The target is a bacterial peptidase S24/S26A/S26B/S26C domain-containing protein.

Target sequence: MPTSVFMAQPQPGLKVSPFAYPLDEFYAQAGRTLPSIQPIAGDQMPEPYRSLLVHSNDMTPTLEKFHRQKVYLNVLGRHQRDDFYFREVILLLDETEEPAEFGAIKINLALFPAGARRAILEERLPLGHILDQHQIIHSSRPKAFFHVEADSFIMTALQLPDSRELYGRRNSLMDPVQRALAEIVEILPPTPHPARSQR

Starting minibinder: MKLAFALEKHEDLWHALAFLVDEEGNAEPLFLFFVDLKTGEIEFDPAGGESIEDLIEKYREEIEEVLEEIERLNQ

In silico complex, binder last:
């Protein structure tokens, strides 16, 4: 007999999802219904999303290289539980002001030096910039790739005219002794393929 | 309050989010863990102030039940 302890996968009536963690907490706190998040194998992800998401590098420099622009942080929601700092964010391109990413992150502040901790809490720079500036040794460990149909909140955050299929990843940032510095959900807007533009 | 787990699989990696549910259905996350089917490794990450060692000891039987369920689901 199953107890209230088990669920095989996320259910619409219970608004938590490991693939969406910690974004699911922000949805729950706001009374929003979490959209259905469907896993996709990395080798089945379409381009350019496979190149942008299916790798073990940090997303900030990946997006900056792809768009040839810097990104800046826009915090949509935040909360803190002990040493864990949570934020729901958009990364915006600094020249065009177009969204490059929507997501959420849990940061374990206890694993950061005091200066980096203060910089994170200032909410001015993307975490990737702070990691670089403070020389924080880390590695990215993607845990899942997925697609999701944009709901009204995501459409607003990513400035989309209508609902569409979006792609994202679940990523852990690990320190040298394999503790998680951060748990991250990253969802990309519709992104034109950069290759041949002769068409 | 009851302990619950949300389970999802991506390729060879199981994700489990452990959370407490109150009588009104509000959920409070406790920890996340991953089970790598290729290596057998289990990775834990706390969601709050309790240490992961304390959480594992406190919920050992429930975690073992989830691991058994993961084995059954991979049949």
């Amino acid at each position: 007999m199953p107890t209230s302890v088990f669920m095989a996968q996320p259910q619409p009536g219970l608004k938590v999802s490991p693939f969406a963690y910690p974004l699911d907490e922000f949805y729950a706190q706001a009374g929003r219904t979490l959209p259905s998040i469907q896993p996709i194998a990395g080798d089945q992800m379409p381009e350019p999303y496979r190149s942008l998401l299916v790798h073990s590098n940090d997303m900030t420099p990946t997006l900056e290289k792809f768009h040839r622009q810097k990104v800046y942080l826009n915090v949509l929601g935040r909360h803190q539980r002990d040493d864990f700092y949570f934020r729901e964010v958009i990364l915006l391109l600094d020249e065009t002001e177009e969204p490059a990413e929507f997501g959420a992150i849990k940061i374990n502040l206890a694993l950061f030096p005091a200066g980096a901790r203060r910089a994170i809490l200032e909410e001015r720079l993307p975490l990737g910039h702070i990691l670089d500036q403070h020389q924080i040794i880390h590695s990215s460990r993607p845990k899942a790739f997925f697609h999701v149909e944009a709901d009204s909140f995501i459409m607003t955050a990513l400035q989309l005219p209508d609902s569409r299929e979006l792609y994202g990843r679940r990523n852990s940032l690990m320190d040298p002794v394999q503790r998680a510095l951060a748990e991250i959900v990253e969802i990309l807007p519709p992104t034109p393929h950069p290759a041949r533009s002769q068409r | 309050m009851k302990l619950a787990f949300a389970l999802e699989k991506h390729e060879d990696l199981w994700h489990a989010l452990a959370f407490l549910v109150d009588e009104e259905g509000n959920a409070e996350p406790l920890f996340l863990f991953f089970v790598d089917l290729k290596t057998g490794e289990i990775e834990f990450d706390p969601a709050g102030g309790e240490s992961i060692e304390d959480l594992i000891e406190k919920y050992r039987e429930e975690i073992e039940e989830v691991l058994e369920e993961i084995e059954r689901l991979n049949q």

All structures here are computed, and every statement about binding comes from a prediction for the modelled interface, not from a measurement.

The first variant makes the binder mutations K2F and E11K. K2, in the first strand, only grazes target S4, while E11, in a loop, lies against target A41 and hydrogen-bonds to the backbone of G42. Predicted binding is far weaker, and the variant has no reliable placement on the target. Both mutations alter charge, but without contacts to inspect, the cause stays open.

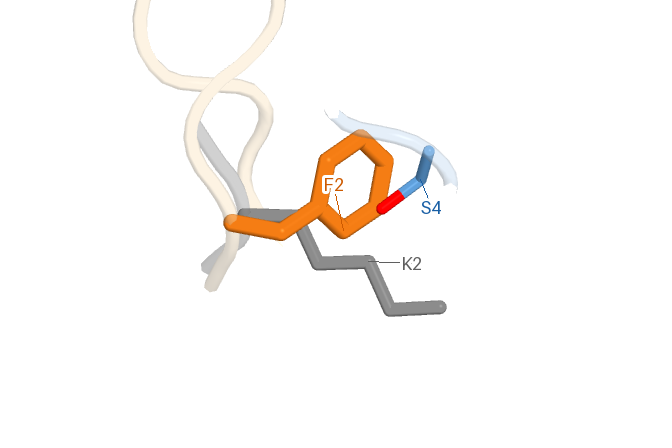
K2F near target S4, overlaid on the earlier pose, with the old side chain gray, the new one orange and target residues blue. These views use one predicted model apiece and draw its polar contacts as dashes; some don't hold up in repeat predictions, and the text doesn't count them.

F5R and H10I both change the first strand. F5 rests on target V5; H10 sits among target F19, P39, A144 and F145 and hydrogen-bonds to the backbones of I40 and F145. The pair is predicted to diminish binding sharply, and the complex becomes uncertain. Arginine may suit the valine contact poorly, or branched isoleucine may fail to fill a site that holds a flat ring.

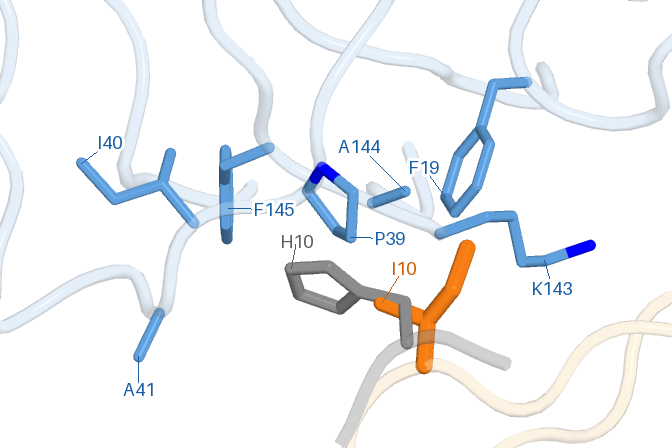
H10I among target F19, P39, I40, A144 and F145.

Next come L13Y, in the second strand, and L32I, in the third. L13 leans on target K143, and L32 on target Y21. This variant ranks far lower and finds no dependable docking position. Both side chains remain largely nonpolar, so size or shape may be the problem.

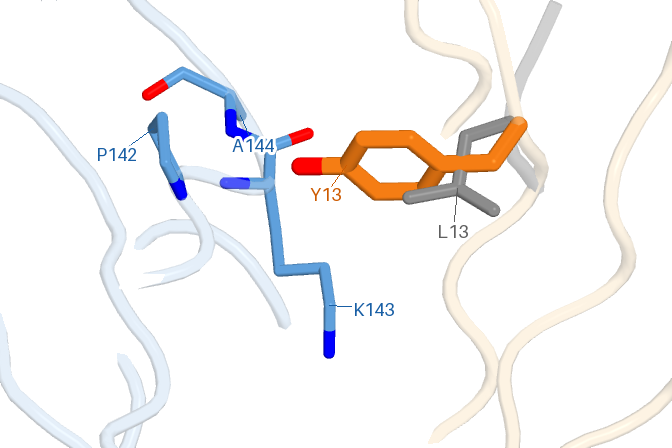
L13Y beside target P142, K143 and A144, overlaid on the earlier pose.

K2Y is paired with L32N, changing the lysine that skims target S4 and the leucine against target Y21. The result is expected to be a much weaker binder, with no trustworthy pose. Polar asparagine is plausibly a poor replacement against the tyrosine ring, although an aromatic residue at binder position 2 is also common to two losses.

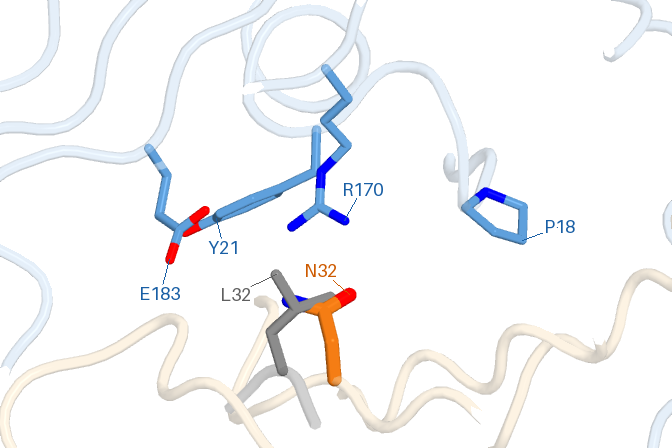
L32N with target P18, Y21, R170 and E183.

F34Y adds a hydroxyl to a third-strand ring that lies on target K143, and G48Q adds a side chain in a loop that brushes target R81, D82 and F84. Predicted binding is much weaker, and the binder's position is unresolved. The hydroxyl may be hard to accommodate, or the loop may need backbone angles that favor glycine.

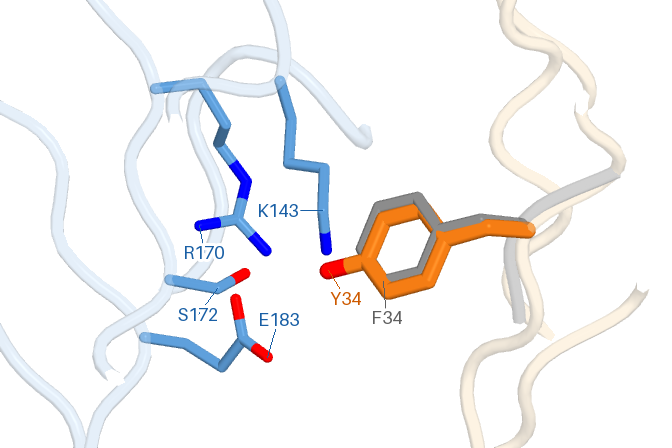
F34Y near target K143, R170, S172 and E183, overlaid on the earlier pose.

E8Q and D45Y each remove a negative charge. E8, in the first strand, touches target P10, P18 and F19. D45, in the fourth, forms a salt bridge with target K106 while lying against the like-charged E183. Together they rank far below the running best and yield no credible complex. Tyrosine cannot make that salt bridge, a likely cost, though E8Q may contribute too.

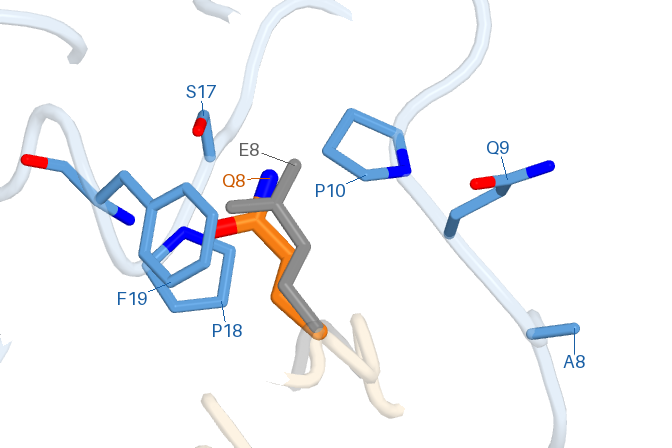
E8Q with target P10, S17, P18 and F19, overlaid on the earlier pose.

A6Q and A27L enlarge two alanines: A6 sits against target P18, and A27, in the third strand, is at the fringe of target V16. The mutations are predicted to diminish binding greatly, leaving the pose in doubt. There may be little room between the first strand and the proline, but the leucine could also be responsible.

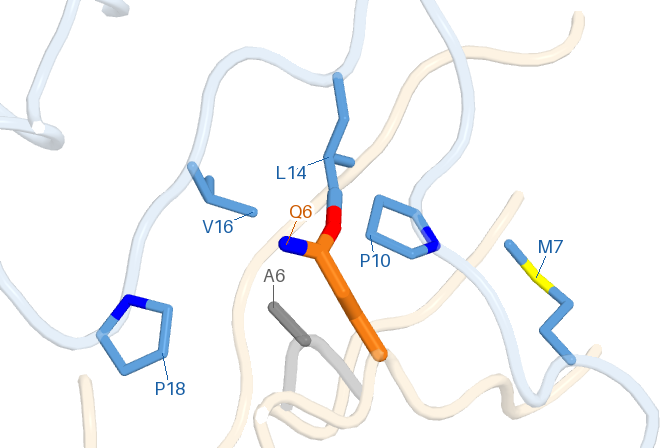
A6Q among target M7, P10, L14, V16 and P18.

A4L and E8L put two leucines in the first strand. A4 has no lasting contact with the target, whereas E8 meets target P10, P18 and F19. This is expected to be a far weaker binder, and no convincing arrangement emerges. Despite its nonpolar neighbors, position 8 may need the carboxylate, which both glutamine and leucine lack.

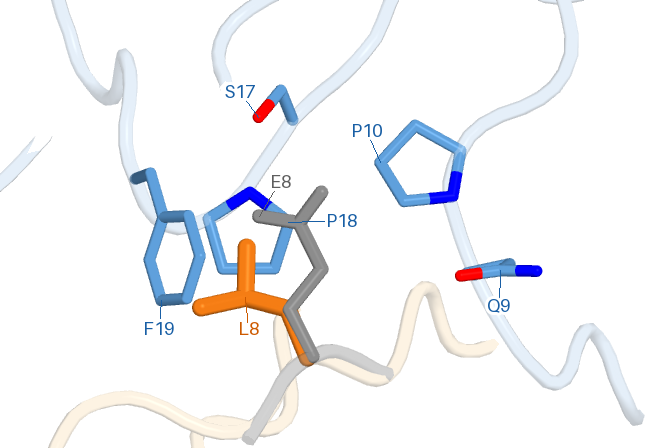
E8L beside target Q9, P10, S17, P18 and F19, overlaid on the earlier pose.

A4Q changes the same uninvolved alanine, and D45E lengthens the acid that pairs with target K106. The combination is predicted to boost binding and becomes the running best. Q4 just reaches target A8. E45 keeps the salt bridge, stays close to target E183 and adds a contact with A180. These small additions do not clearly explain the gain, but position 45 evidently accommodates either acid.

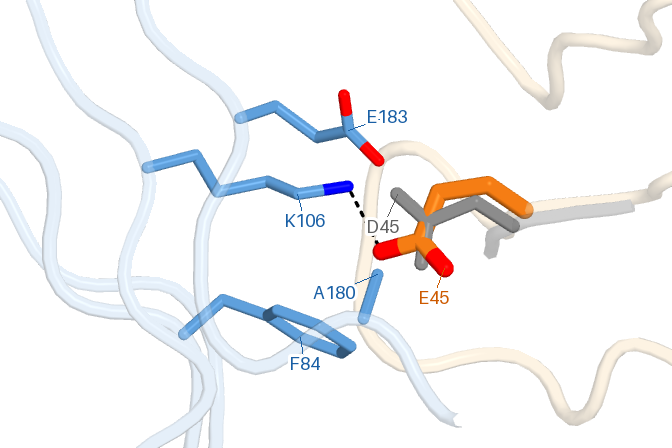
D45E with target F84, K106, A180 and E183.

On that background, H10F replaces the histidine that hydrogen-bonds to target I40 and F145, and E45D shortens the acid touching target K106, A180 and E183. Predicted binding is stronger, so this variant, with Q4, F10 and the original D45, is the new running best. F10 gives up both hydrogen bonds but nestles among target F19, P39, I40, A144 and F145. D45 keeps its salt bridge and loses A180. Elsewhere, binder E11 loses its hold on target A41 and G42, and binder E62 meets target S4. The largely nonpolar pocket probably values a flat ring more than hydrogen bonds, which would also fit the isoleucine result, although H10F is not tested alone.

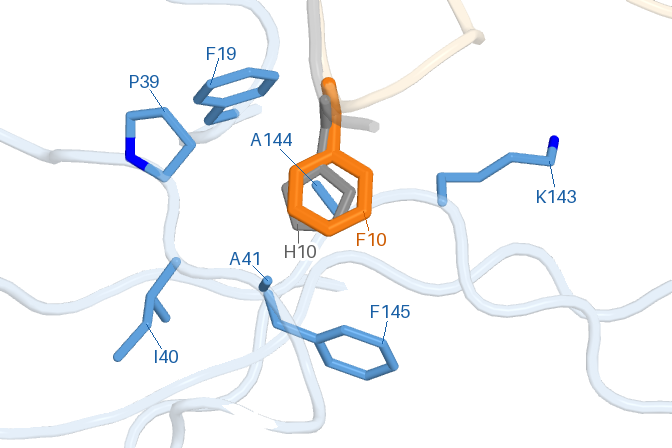
H10F among target F19, P39, I40, A144 and F145.

L3I and F34E follow. L3 shares a backbone hydrogen bond with target V5, and F34 rests on target K143. The variant ranks much lower, with no well-defined binding mode. An acid beside a lysine looks attractive, but the phenyl ring may be there to cover the lysine's hydrocarbon stem, and glutamate could be repelled by nearby target E183. An effect of L3I cannot be excluded.

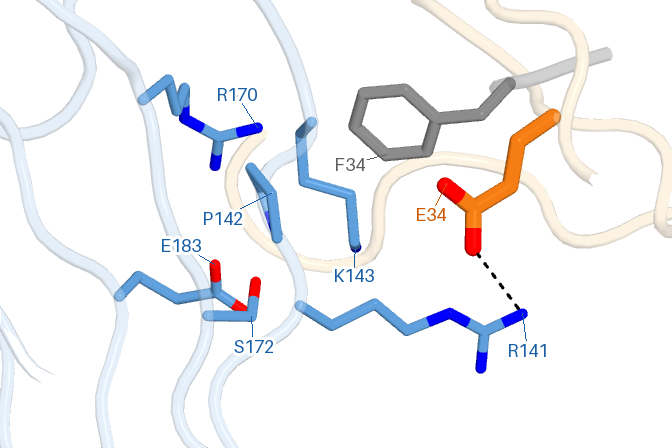
F34E near target R141, K143, R170 and E183.

E8M is combined with L17T. In the running best, E8 hydrogen-bonds to target S17 and touches P18 and F19, while L17, in the second strand, covers target V16 and Y21. Predicted binding is far weaker. The binder docks differently, with M8 against target A41 and T17 against target F19. Losing the hydrogen bond and shrinking a nonpolar contact may together undermine the earlier arrangement.

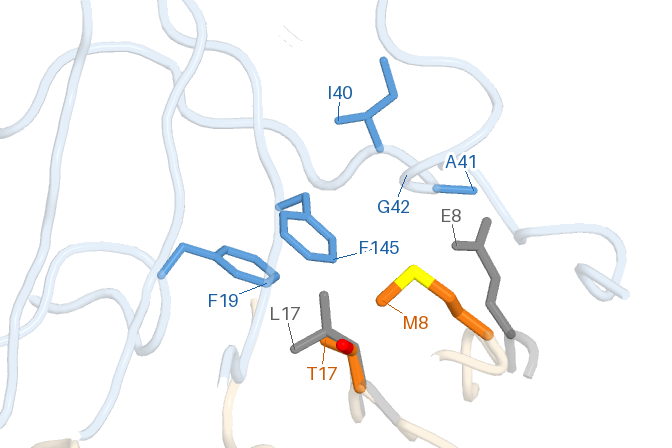
E8M and L17T near target F19, A41 and F145, with the old binder overlaid on the new pose.

H15N changes a second-strand residue that contacts target P18, F19 and K143 and hydrogen-bonds to the K143 backbone. Its companion, R60K, affects a helix position with no persistent target contact. A much weaker binder is expected, and its placement is unreliable. H15N is the likelier cause, since asparagine can hydrogen-bond but lacks the ring that spans these target residues.

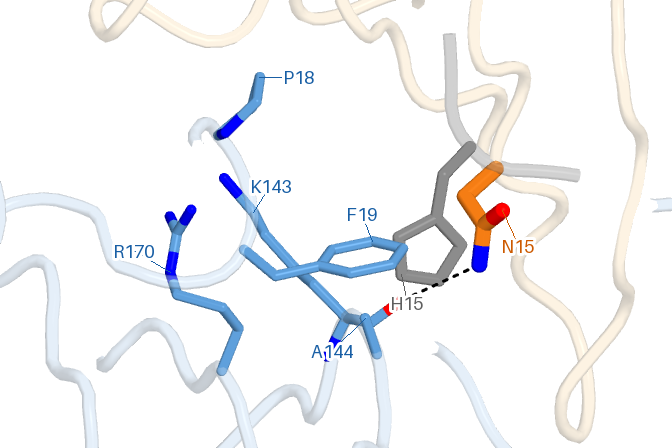
H15N with target P18, F19, K143 and A144.

A6Y and L32W introduce large rings where alanine meets target P18 and leucine meets target Y21. They are predicted to diminish binding severely, and no pose can be trusted. Crowding is plausible at either site. With the isoleucine and asparagine variants, this suggests that position 32 wants leucine's particular shape, though each substitution has a companion mutation.

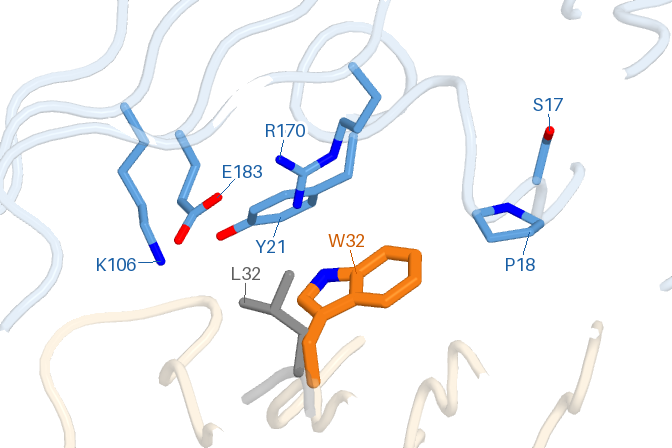
L32W among target P18, Y21, R170 and E183.

E11D shortens a loop residue that now only skirts target A41 and G42, and E69R reverses the charge of a helix residue lying against target F6. The pair ranks far lower and has no settled position on the target. The modest contacts at stake do not explain so large a drop.

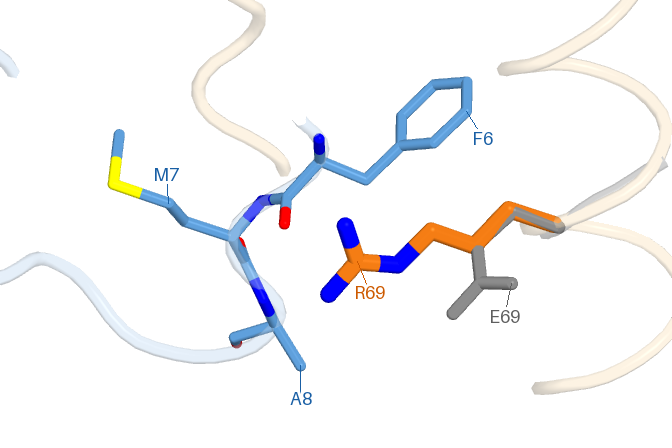
E69R beside target F6, M7 and A8, overlaid on the earlier pose.

P29Y replaces a third-strand proline that touches target E25, and E65L replaces a helix glutamate in glancing contact with target S4 and F6. This variant is expected to be a stronger binder and takes over as the running best. Y29 spreads across target V16, Y21, D24 and E25 and hydrogen-bonds to D24, while L65 settles on target V5. Binder A6 now reaches target V16, and binder E8 adds a hydrogen bond to the backbone of target F19. A few contacts lapse, including the backbone hydrogen bond from binder G49 to target D82. Tyrosine seems to suit a mixed nonpolar and acidic patch, and leucine the valine, so either or both may supply the gain.

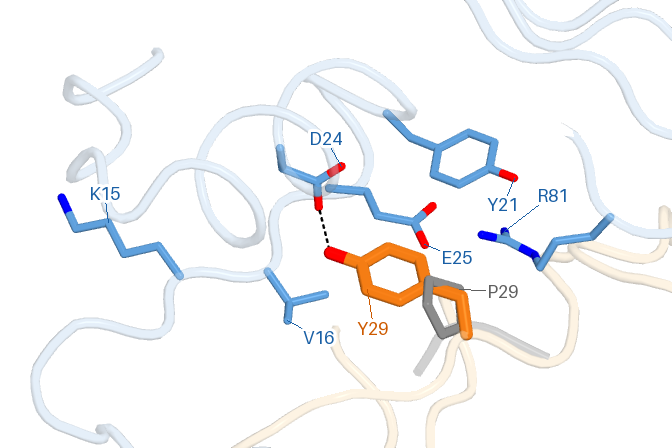
P29Y with target V16, Y21, D24 and E25.

The best design overall carries A4Q, H10F, P29Y and E65L. Its predicted binding is far stronger than that of the start, and its interface is modelled with confidence.

Final sequence: MKLQFALEKFEDLWHALAFLVDEEGNAEYLFLFFVDLKTGEIEFDPAGGESIEDLIEKYREEIELVLEEIERLNQ

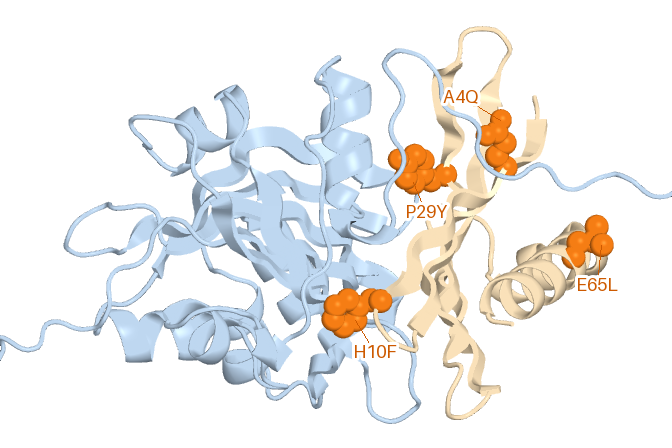
The final complex, with the target pale blue, the binder pale orange and the side chains that differ from the start as orange spheres.

The predictions favor a binder that holds the target's N-terminal segment and covers the surface beside it. Binder F5 makes backbone hydrogen bonds with target F6 and A8, while nonpolar side chains at binder positions 5, 7, 65 and 66 meet target V5 and M7. Around target V16, P18, F19 and Y21, the favored binder residues are a small alanine at 6, a hydrogen-bonding glutamate at 8, histidine at 15, leucines at 17 and 32, and a tyrosine at 29 that also reaches target D24. Position 10 appears to want a flat, nonpolar ring between target F19, P39 and F145. Binder L13 and F34 flank target K143, and acids at 43 and 45 pair with target R141 and K143, and with K106, respectively.

The predictions argue against enlarging binder position 6, removing the acid at 8 or 45, losing the ring at 10 or 15, reshaping L32, or adding polar groups at 34. Every variant changes two residues, so each of these single-position preferences remains an inference.